Student: The target is a thioesterase domain-containing protein from Faecalibacterium: MQEQNIAQMLENPFMQYNHIEIVSVTSDSAVMSLDIRRDTTNIYGYVHGGAFFTMADCCAGLTARSDGRQYVTQNASVNFIHNVKAGHLTARGRTVSRRRHICVVAVEITDETDTLLFSSTFSMYCISAES

The starting design is an 80-residue minibinder: MPEYDLDSPEDIAALLAFVDAKLEKTDLTKGSALRFKIKATDIPDFGIYRFKAPNGKTYYAIIIPDDGSDEADVIVYRVN

The two are predicted to dock like this:
């Protein structure tokens, strides 16, 4: 893992704009957090579906890029399981499968009581040349 | 300096406490980095860890094991 690749992981303007924070990144794993704010919520006061997706997509990307390669999201399957109006969200990404061009990442988002709110599987496509 | 097991949460916490002590002695500005080496036992794994220091500032500690060595680079960036 080169230092330049790590710097690129940390410099994500869309993640920062959405107030999504990196908690930790290691090989094949990423943990992210988000404090729920008024602009995180939908018109009913629950966490916006797009906020869940954005958080999960960022987490999947970090998990995939932990091998030092560059990726874009090719496909995602998501489940909105439960929701909340306030508090703190944690996203946990883990590599399910890593091949030459495709990295499959599972991402789950929980609240402060460890209740599952969102589950997903992301197919991340490697766009970088090998090495 | 003690060796750190980079797969151990307890050792990561101890390393972050050591980083916090160094930051108290260093006037690290946003956009600058504090760099030093440690001994590590779990090579070649890397890690990025966010922590908030008592001064209210947030940092990333980046740990990069040196291939073929019992050492790792620690790089600390200030977020805010």
């Amino acid at each position: 893992m080169q230092e330049q690749n790590i710097a690129q992981m940390l410099e994500n303007p869309f993640m920062q704009y959405n107030h999504i924070e990196i908690v930790s990144v290691t090989s094949d794993s990423a943990v992210m957090s988000l404090d729920i704010r008024r602009d995180t919520t939908n018109i009913y006061g629950y966490v916006h579906g797009g906020a869940f997706f954005t958080m999960a997509d960022c987490c999947a990307g970090l998990t995939a890029r932990s091998d030092g390669r560059q990726y874009v999201t090719q496909n995602a399957s998501v489940n909105f399981i439960h929701n909340v109006k306030a508090g703190h969200l944690t996203a946990r990404g883990r590599t399910v499968s890593r091949r030459r061009h495709i990295c499959v990442v599972a991402v789950e988002i929980t609240d402060e009581t460890d209740t599952l709110l969102f589950s997903s599987t992301f197919s991340m496509y490697c766009i970088s040349a090998e090495s | 300096m003690p060796e750190y097991d980079l797969d151990s949460p307890e050792d990561i916490a101890a390393l972050l406490a050591f980083v916090d002590a160094k930051l108290e002695k260093t006037d690290l500005t946003k956009g600058s980095a504090l760099r030093f080496k440690i001994k590590a036992t779990d090579i070649p794994d890397f890690g990025i860890y966010r922590f908030k220091a008592p001064n209210g500032k947030t940092y990333y500690a980046i740990i990069i094991p040196d291939d073929g060595s019992d050492e790792a680079d620690v790089i600390v960036y200030r977020v805010n």

Where do they meet?

Tutor: At a target strand and the helical surface beside it. On binder strand 2, I48 and R50 form backbone hydrogen bonds with target V25 and V23. Binder F46, I48, Y60, I62 and I64 cover a hydrophobic patch that includes target M1, I6, L10, I22 and V25. All structures and binding effects here come from computational prediction rather than laboratory measurement.

Student: Is it correct that a design with R35L, Y49I, I75Y and Y77T outperforms the start?

Tutor: No, it is predicted to do far worse. Originally, binder R35, I75 and Y77 all meet target E3, while Y49 rests against target S24. The mutant has no reliable placement on the target, and the blame can't be divided among its mutations.

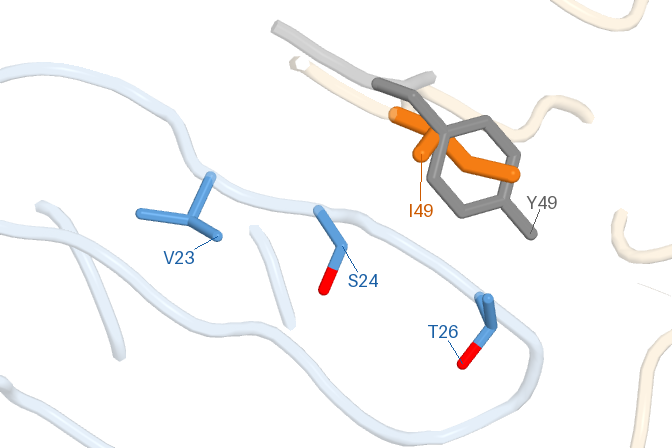
Binder Y49I near target V23, S24 and T26, with the old side chain gray, the new one orange and target residues blue. Here and below, any dashes link polar atoms that lie close in one sampled model; the description keeps to bonds found in a majority of the models.

Student: Would I43A make the binder better?

Tutor: Probably not; predicted binding looks unchanged. Neither isoleucine nor alanine at this loop position keeps steady contact with the target, so the extra bulk seems dispensable. The starting design stays.

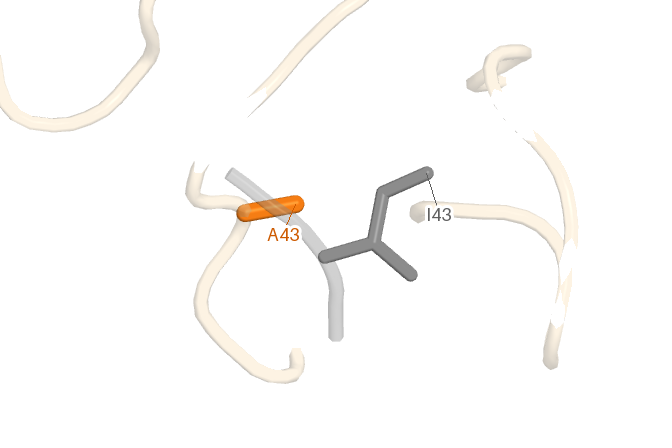
Binder I43A, with the old binder laid onto the new pose and no target residue close enough to draw.

Student: Is I64H a gain, a loss or neutral?

Tutor: A large predicted loss. I64, on binder strand 3, lies against target I6, and with histidine the model finds no convincing complex. A polar ring is probably a poor partner for that hydrocarbon side chain.

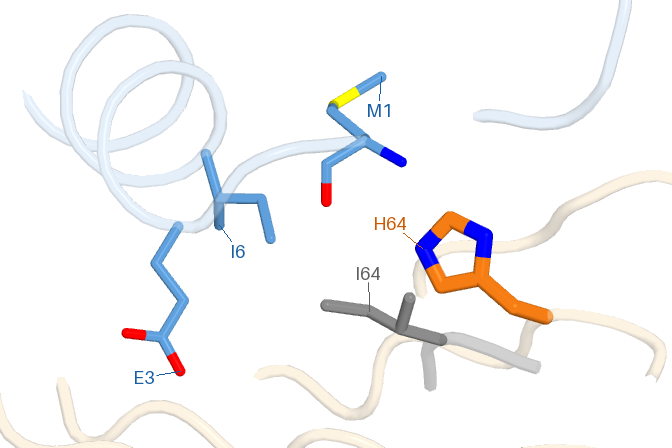
Binder I64H with target M1, E3 and I6.

Student: How would binding shift with R35H?

Tutor: It is expected to weaken. R35, on binder strand 1, forms a salt bridge with target E3, and histidine leaves the docking uncertain. Its shorter side chain may fit this spot poorly, though that is an inference.

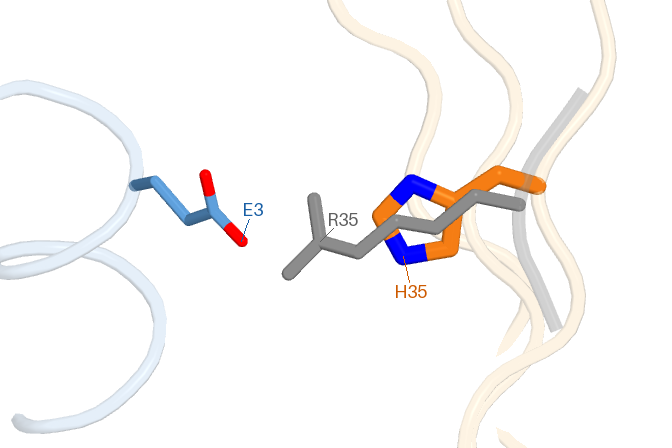
Binder R35H beside target E3.

Student: Does R35Y outperform the best design so far?

Tutor: No, its predicted performance is on par. Tyrosine replaces the salt bridge with a hydrogen bond to target E3. Binder R50 and Y60 gain hydrogen bonds to target S33 and the I22 backbone, while I48 loses packing against target I6, and R50 against target E21. A positive charge at binder position 35 appears optional, but the mutation isn't kept.

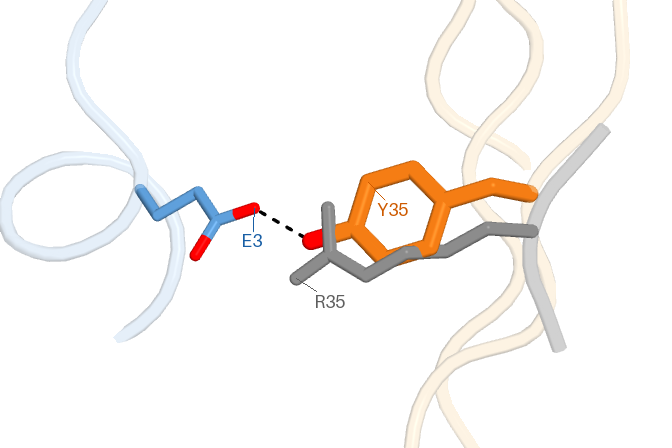
Binder R35Y beside target E3.

Student: Would I64M improve the binder?

Tutor: Probably not; the prediction is about the same. Methionine still covers target I6 and also reaches target E3, while binder R50 stops packing against target E21. Unlike histidine, a flexible hydrophobic chain seems an acceptable substitute.

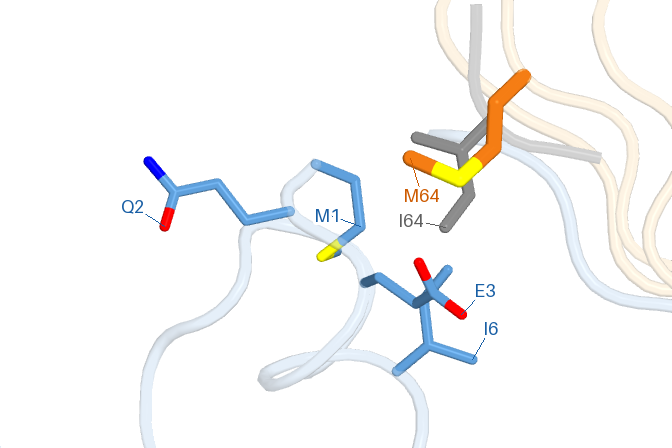
Binder I64M with target M1, Q2, E3 and I6.

Student: How would you label Y60I: gain, loss or neutral?

Tutor: A predicted loss. Y60, on binder strand 3, spans target L10 and I22, and the isoleucine design lacks a dependable bound structure. Being hydrophobic is apparently insufficient here; the ring's reach or its hydroxyl may matter.

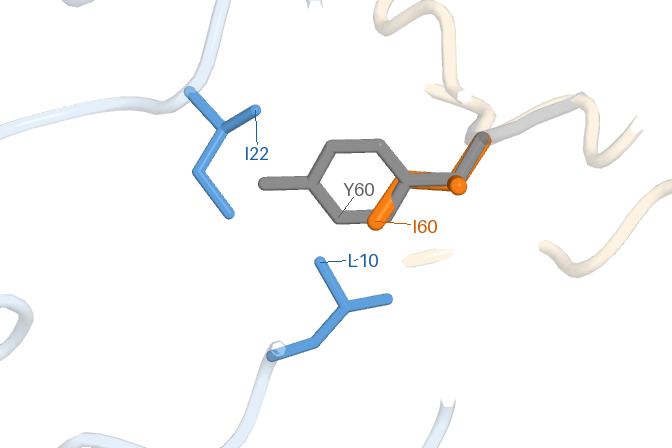
Binder Y60I with target L10 and I22.

Student: What happens to binding with R35Y, D45Q, I48V and I62M together?

Tutor: It is predicted to weaken. In the starting design, binder D45 hydrogen-bonds to target S27, and both I48 and I62 touch target I6. The new arrangement is unresolved. Since R35Y alone is tolerated, suspicion falls on the other mutations or the combination.

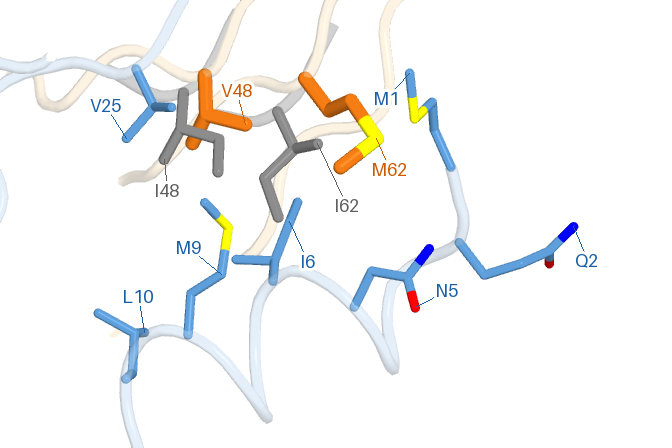
Binder I48V and I62M near target residues including I6, M9, L10 and V25.

Student: Is it fair to say that R50W, Y60L, I64V and Y77Q beat the best design so far?

Tutor: No, that design underperforms in the prediction. Tryptophan can't reproduce binder R50's salt bridge with target E21, and leucine removes the ring lying on target L10 and I22. Either might hurt, but no mutation is isolated and no trustworthy complex emerges.

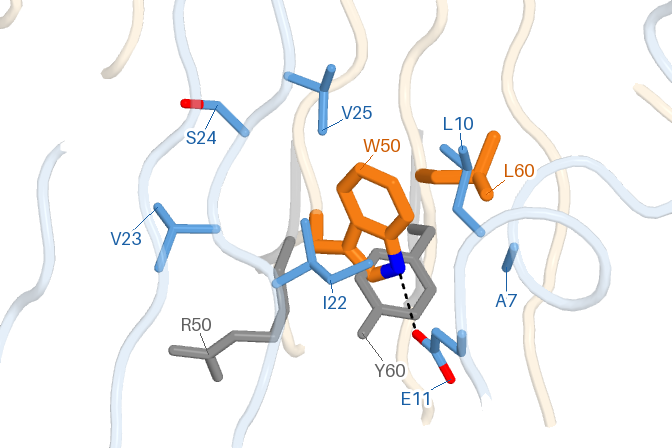
Binder R50W and Y60L near target residues including L10, I22 and V23.

Student: Would R35E make the binder better?

Tutor: Probably not; computed binding looks unchanged. Glutamate puts a negative charge near target E3, which should be unfavorable. The hydrogen bonds from binder R50 to target S33 and from Y60 to target I22 appear again and may compensate, although I48 loses packing with target L10, and R50 with target E21. The original salt bridge again looks dispensable, and the start remains the best design so far.

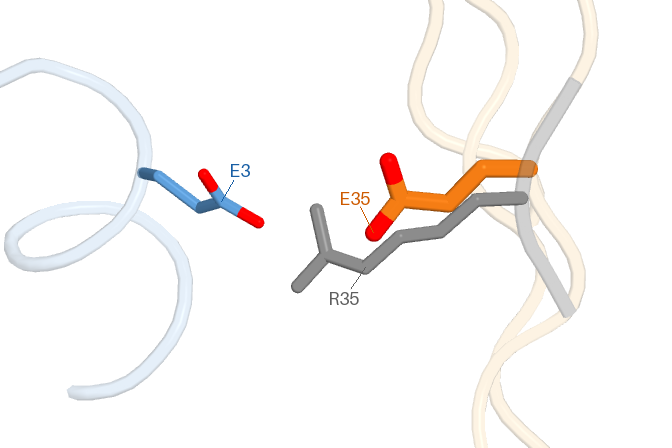
Binder R35E beside target E3.

Student: Gain, loss or neutral for A53G?

Tutor: A predicted gain, making this the best design so far. Neither residue at this strand 2 position steadily touches the target. Binder R50 gains the hydrogen bond to target S33 and Y60 the one to target I22, while R50 loses packing against target E21. Those shifts also occur in neutral designs, so the contacts don't explain the improvement. G53 carries forward.

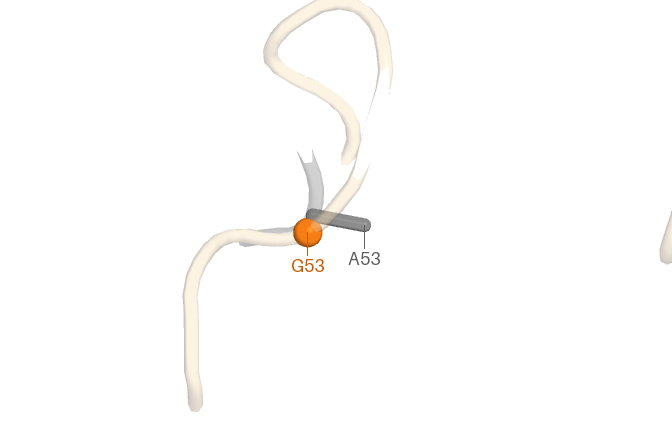
Binder A53G, with no target residue close enough to draw.

Student: How would binding shift if that design took on Y49N?

Tutor: It would likely weaken sharply, the model suggests. Binder Y49 leans on target S24 and sits between the residues that pair with the target strand. With asparagine, no clear binding mode emerges. This smaller residue offers less packing surface and is less suited to strands, so it may unsettle the pairing.

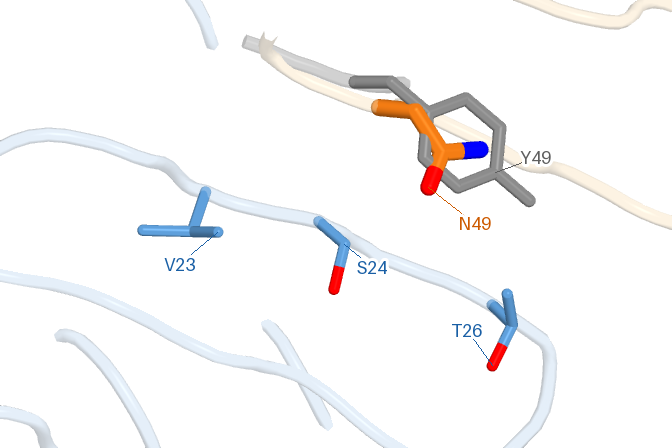
Binder Y49N with target V23, S24 and T26.

Student: Does a design with R35V, F46V, R50M and I64M outperform the best design so far?

Tutor: No, it falls far short in the prediction. Binder F46 reaches from a loop to target M1, I6, V25, T26 and S66, a spread valine could hardly cover. R50M also removes the group that bonds to target E21 and S33. Both are plausible causes, but the mutations come together and the docking is unreliable.

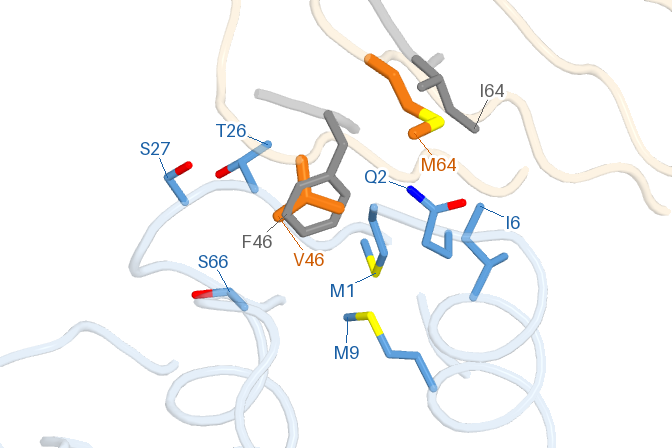
Binder F46V and I64M near target residues including M1, I6, T26 and S66.

Student: Would I48Y help?

Tutor: Probably not; modelled binding looks far worse. Binder I48 nestles among target I6, L10 and V25 while its backbone pairs with V25. The tyrosine design can't be placed with confidence. Its large ring may crowd the patch and push the paired strands apart.

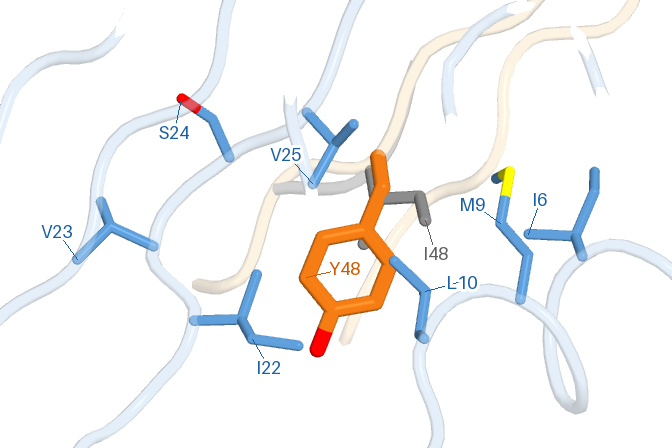
Binder I48Y amid target residues including I6, L10 and V25.

Student: Which label fits I48K, Y49I, I62F and I64W together?

Tutor: Loss, and a large one by prediction. Binder I48, I62 and I64 converge on target I6, with Y49 against target S24. The mutations put a charge and bulky rings into that hydrophobic cluster. Charge burial and crowding are reasonable guesses, with no firm structure to confirm them.

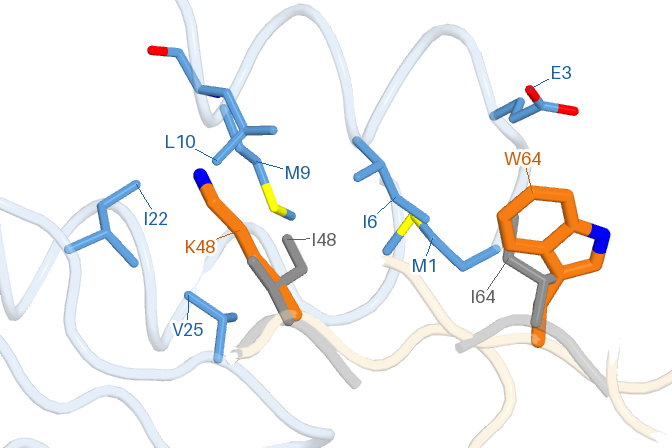
Binder I48K and I64W, laid onto the earlier design's pose, near target residues including E3, I6, L10 and V25.

Student: How would binding respond to D20A, K22E, I64L and Y77R?

Tutor: It is predicted to strengthen, and all four mutations carry forward. Binder positions 20 and 22, in helix 1, have no steady target contact. L64 touches target E3 and I6, as I64 does in the A53G design. On strand 4, Y77 by now has no steady partner, whereas R77 forms a salt bridge with target E11. Binder F46 adds packing with target M9, and R50 with target E21, but R50 loses target S33 and Y60 loses target I22. The new salt bridge may help, though no mutation earns the credit alone.

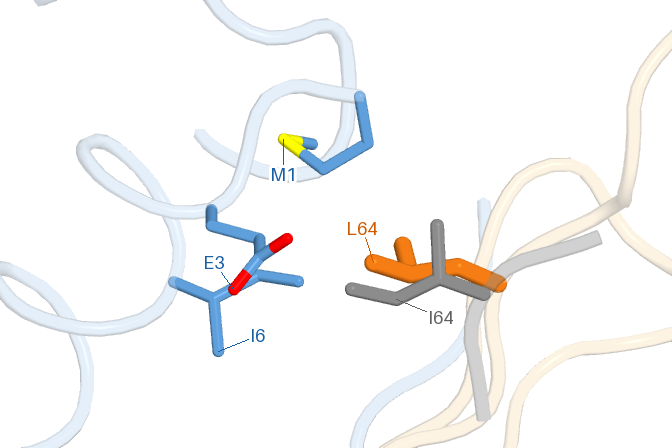
Binder I64L with target M1, E3 and I6.

Student: Is it correct that adding R35F, D45L, I48L and L64F improves on that design?

Tutor: No, predicted binding is much poorer. Beforehand, binder R35 pairs with target E3, D45 hydrogen-bonds to the backbone of target M1, and I48 and L64 flank target I6. Afterwards the placement is uncertain. Every replacement is hydrophobic, which suggests that greasiness can't substitute for shape and polar partners.

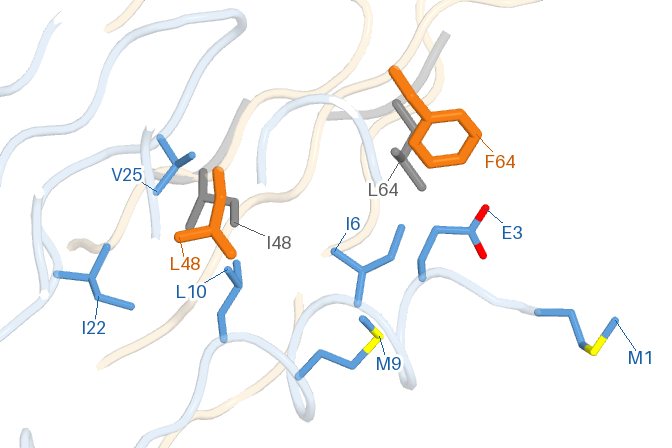
Binder I48L and L64F near target residues including E3, I6, L10 and V25.

Student: Would A21E, E24A, F46G and L64I make a better binder?

Tutor: Probably not; the prediction is far worse. Binder positions 21 and 24, in helix 1, make no steady target contact, and I64 retains target E3 and I6. Glycine, however, gives up F46's broad packing and only grazes target V25, T26 and S27. Losing the ring is the likeliest cause, though not an isolated one, and new hydrogen bonds from binder D45 to target M1 and S27 don't rescue the design.

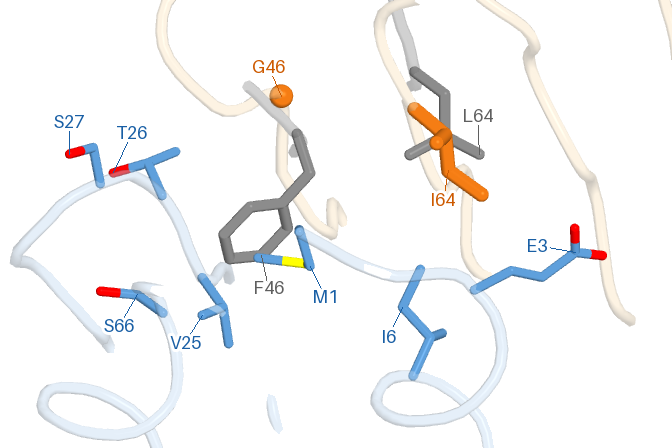
Binder F46G and L64I near target residues including M1, I6, V25, T26 and S66.

Student: Is N55D a gain, a loss or neutral?

Tutor: A predicted gain, so it is kept. This binder loop position has no steady target contact before or after. Binder R50 regains its hydrogen bond to target S33, and Y60 its packing and hydrogen bond with target I22. Meanwhile I48 loses packing with target L10, and R50 with target E21 and I22. That exchange doesn't clearly explain the gain, which may be indirect.

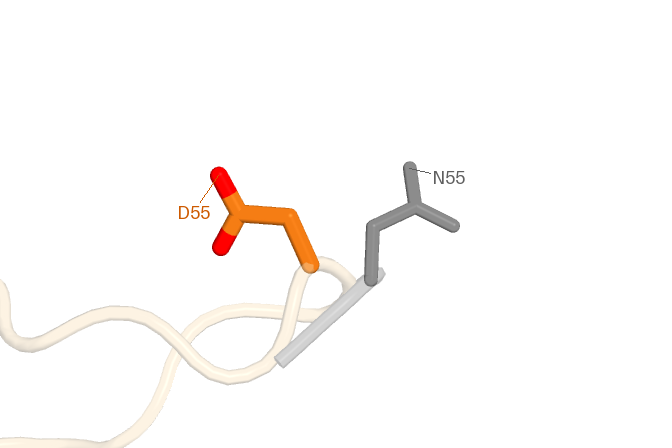
Binder N55D, with no target residue close enough to draw.

Student: Which design is best overall?

Tutor: The one carrying D20A, K22E, A53G, N55D, I64L and Y77R: MPEYDLDSPEDIAALLAFVAAELEKTDLTKGSALRFKIKATDIPDFGIYRFKGPDGKTYYAIILPDDGSDEADVIVRRVN

It is predicted to bind far better than the start, with a confidently modelled interface. The salt bridge from binder R77 to target E11 isn't among its steady contacts, so that pairing deserves caution.

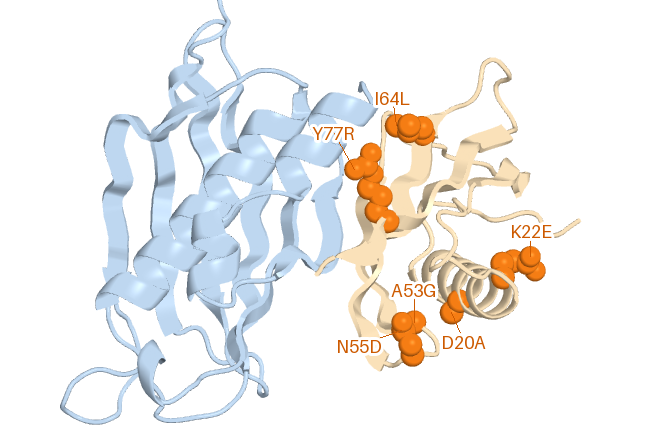
The whole final complex, with the target pale blue, the binder pale orange and side chains that differ from the start as orange spheres.

Student: What does this target want from a binder?

Tutor: The predictions favor a strand that pairs with target V23 and V25 through binder positions 50 and 48, surrounded by well-fitted side chains. That means isoleucine at 48 and aliphatic residues at 62 and 64 around target I6, with methionine also tolerated at 64. They favor aromatic rings nearby: F46 across the patch from target M1 to S66, Y49 against target S24, and Y60 over target L10 and I22. Binder R50 supplies polar bonds to target E21 and S33, although positions 46, 50 and 62 are never mutated alone.

Near target E3, where binder I75 also rests, there is more freedom: position 35 accepts arginine, tyrosine or glutamate, though histidine fares worse. Mutations outside the contact surface, such as A53G and N55D, can also improve predicted binding. What the predictions disfavor is a large ring at 48, a polar ring at 64, and trading the aromatics at 46, 49 or 60 for smaller side chains.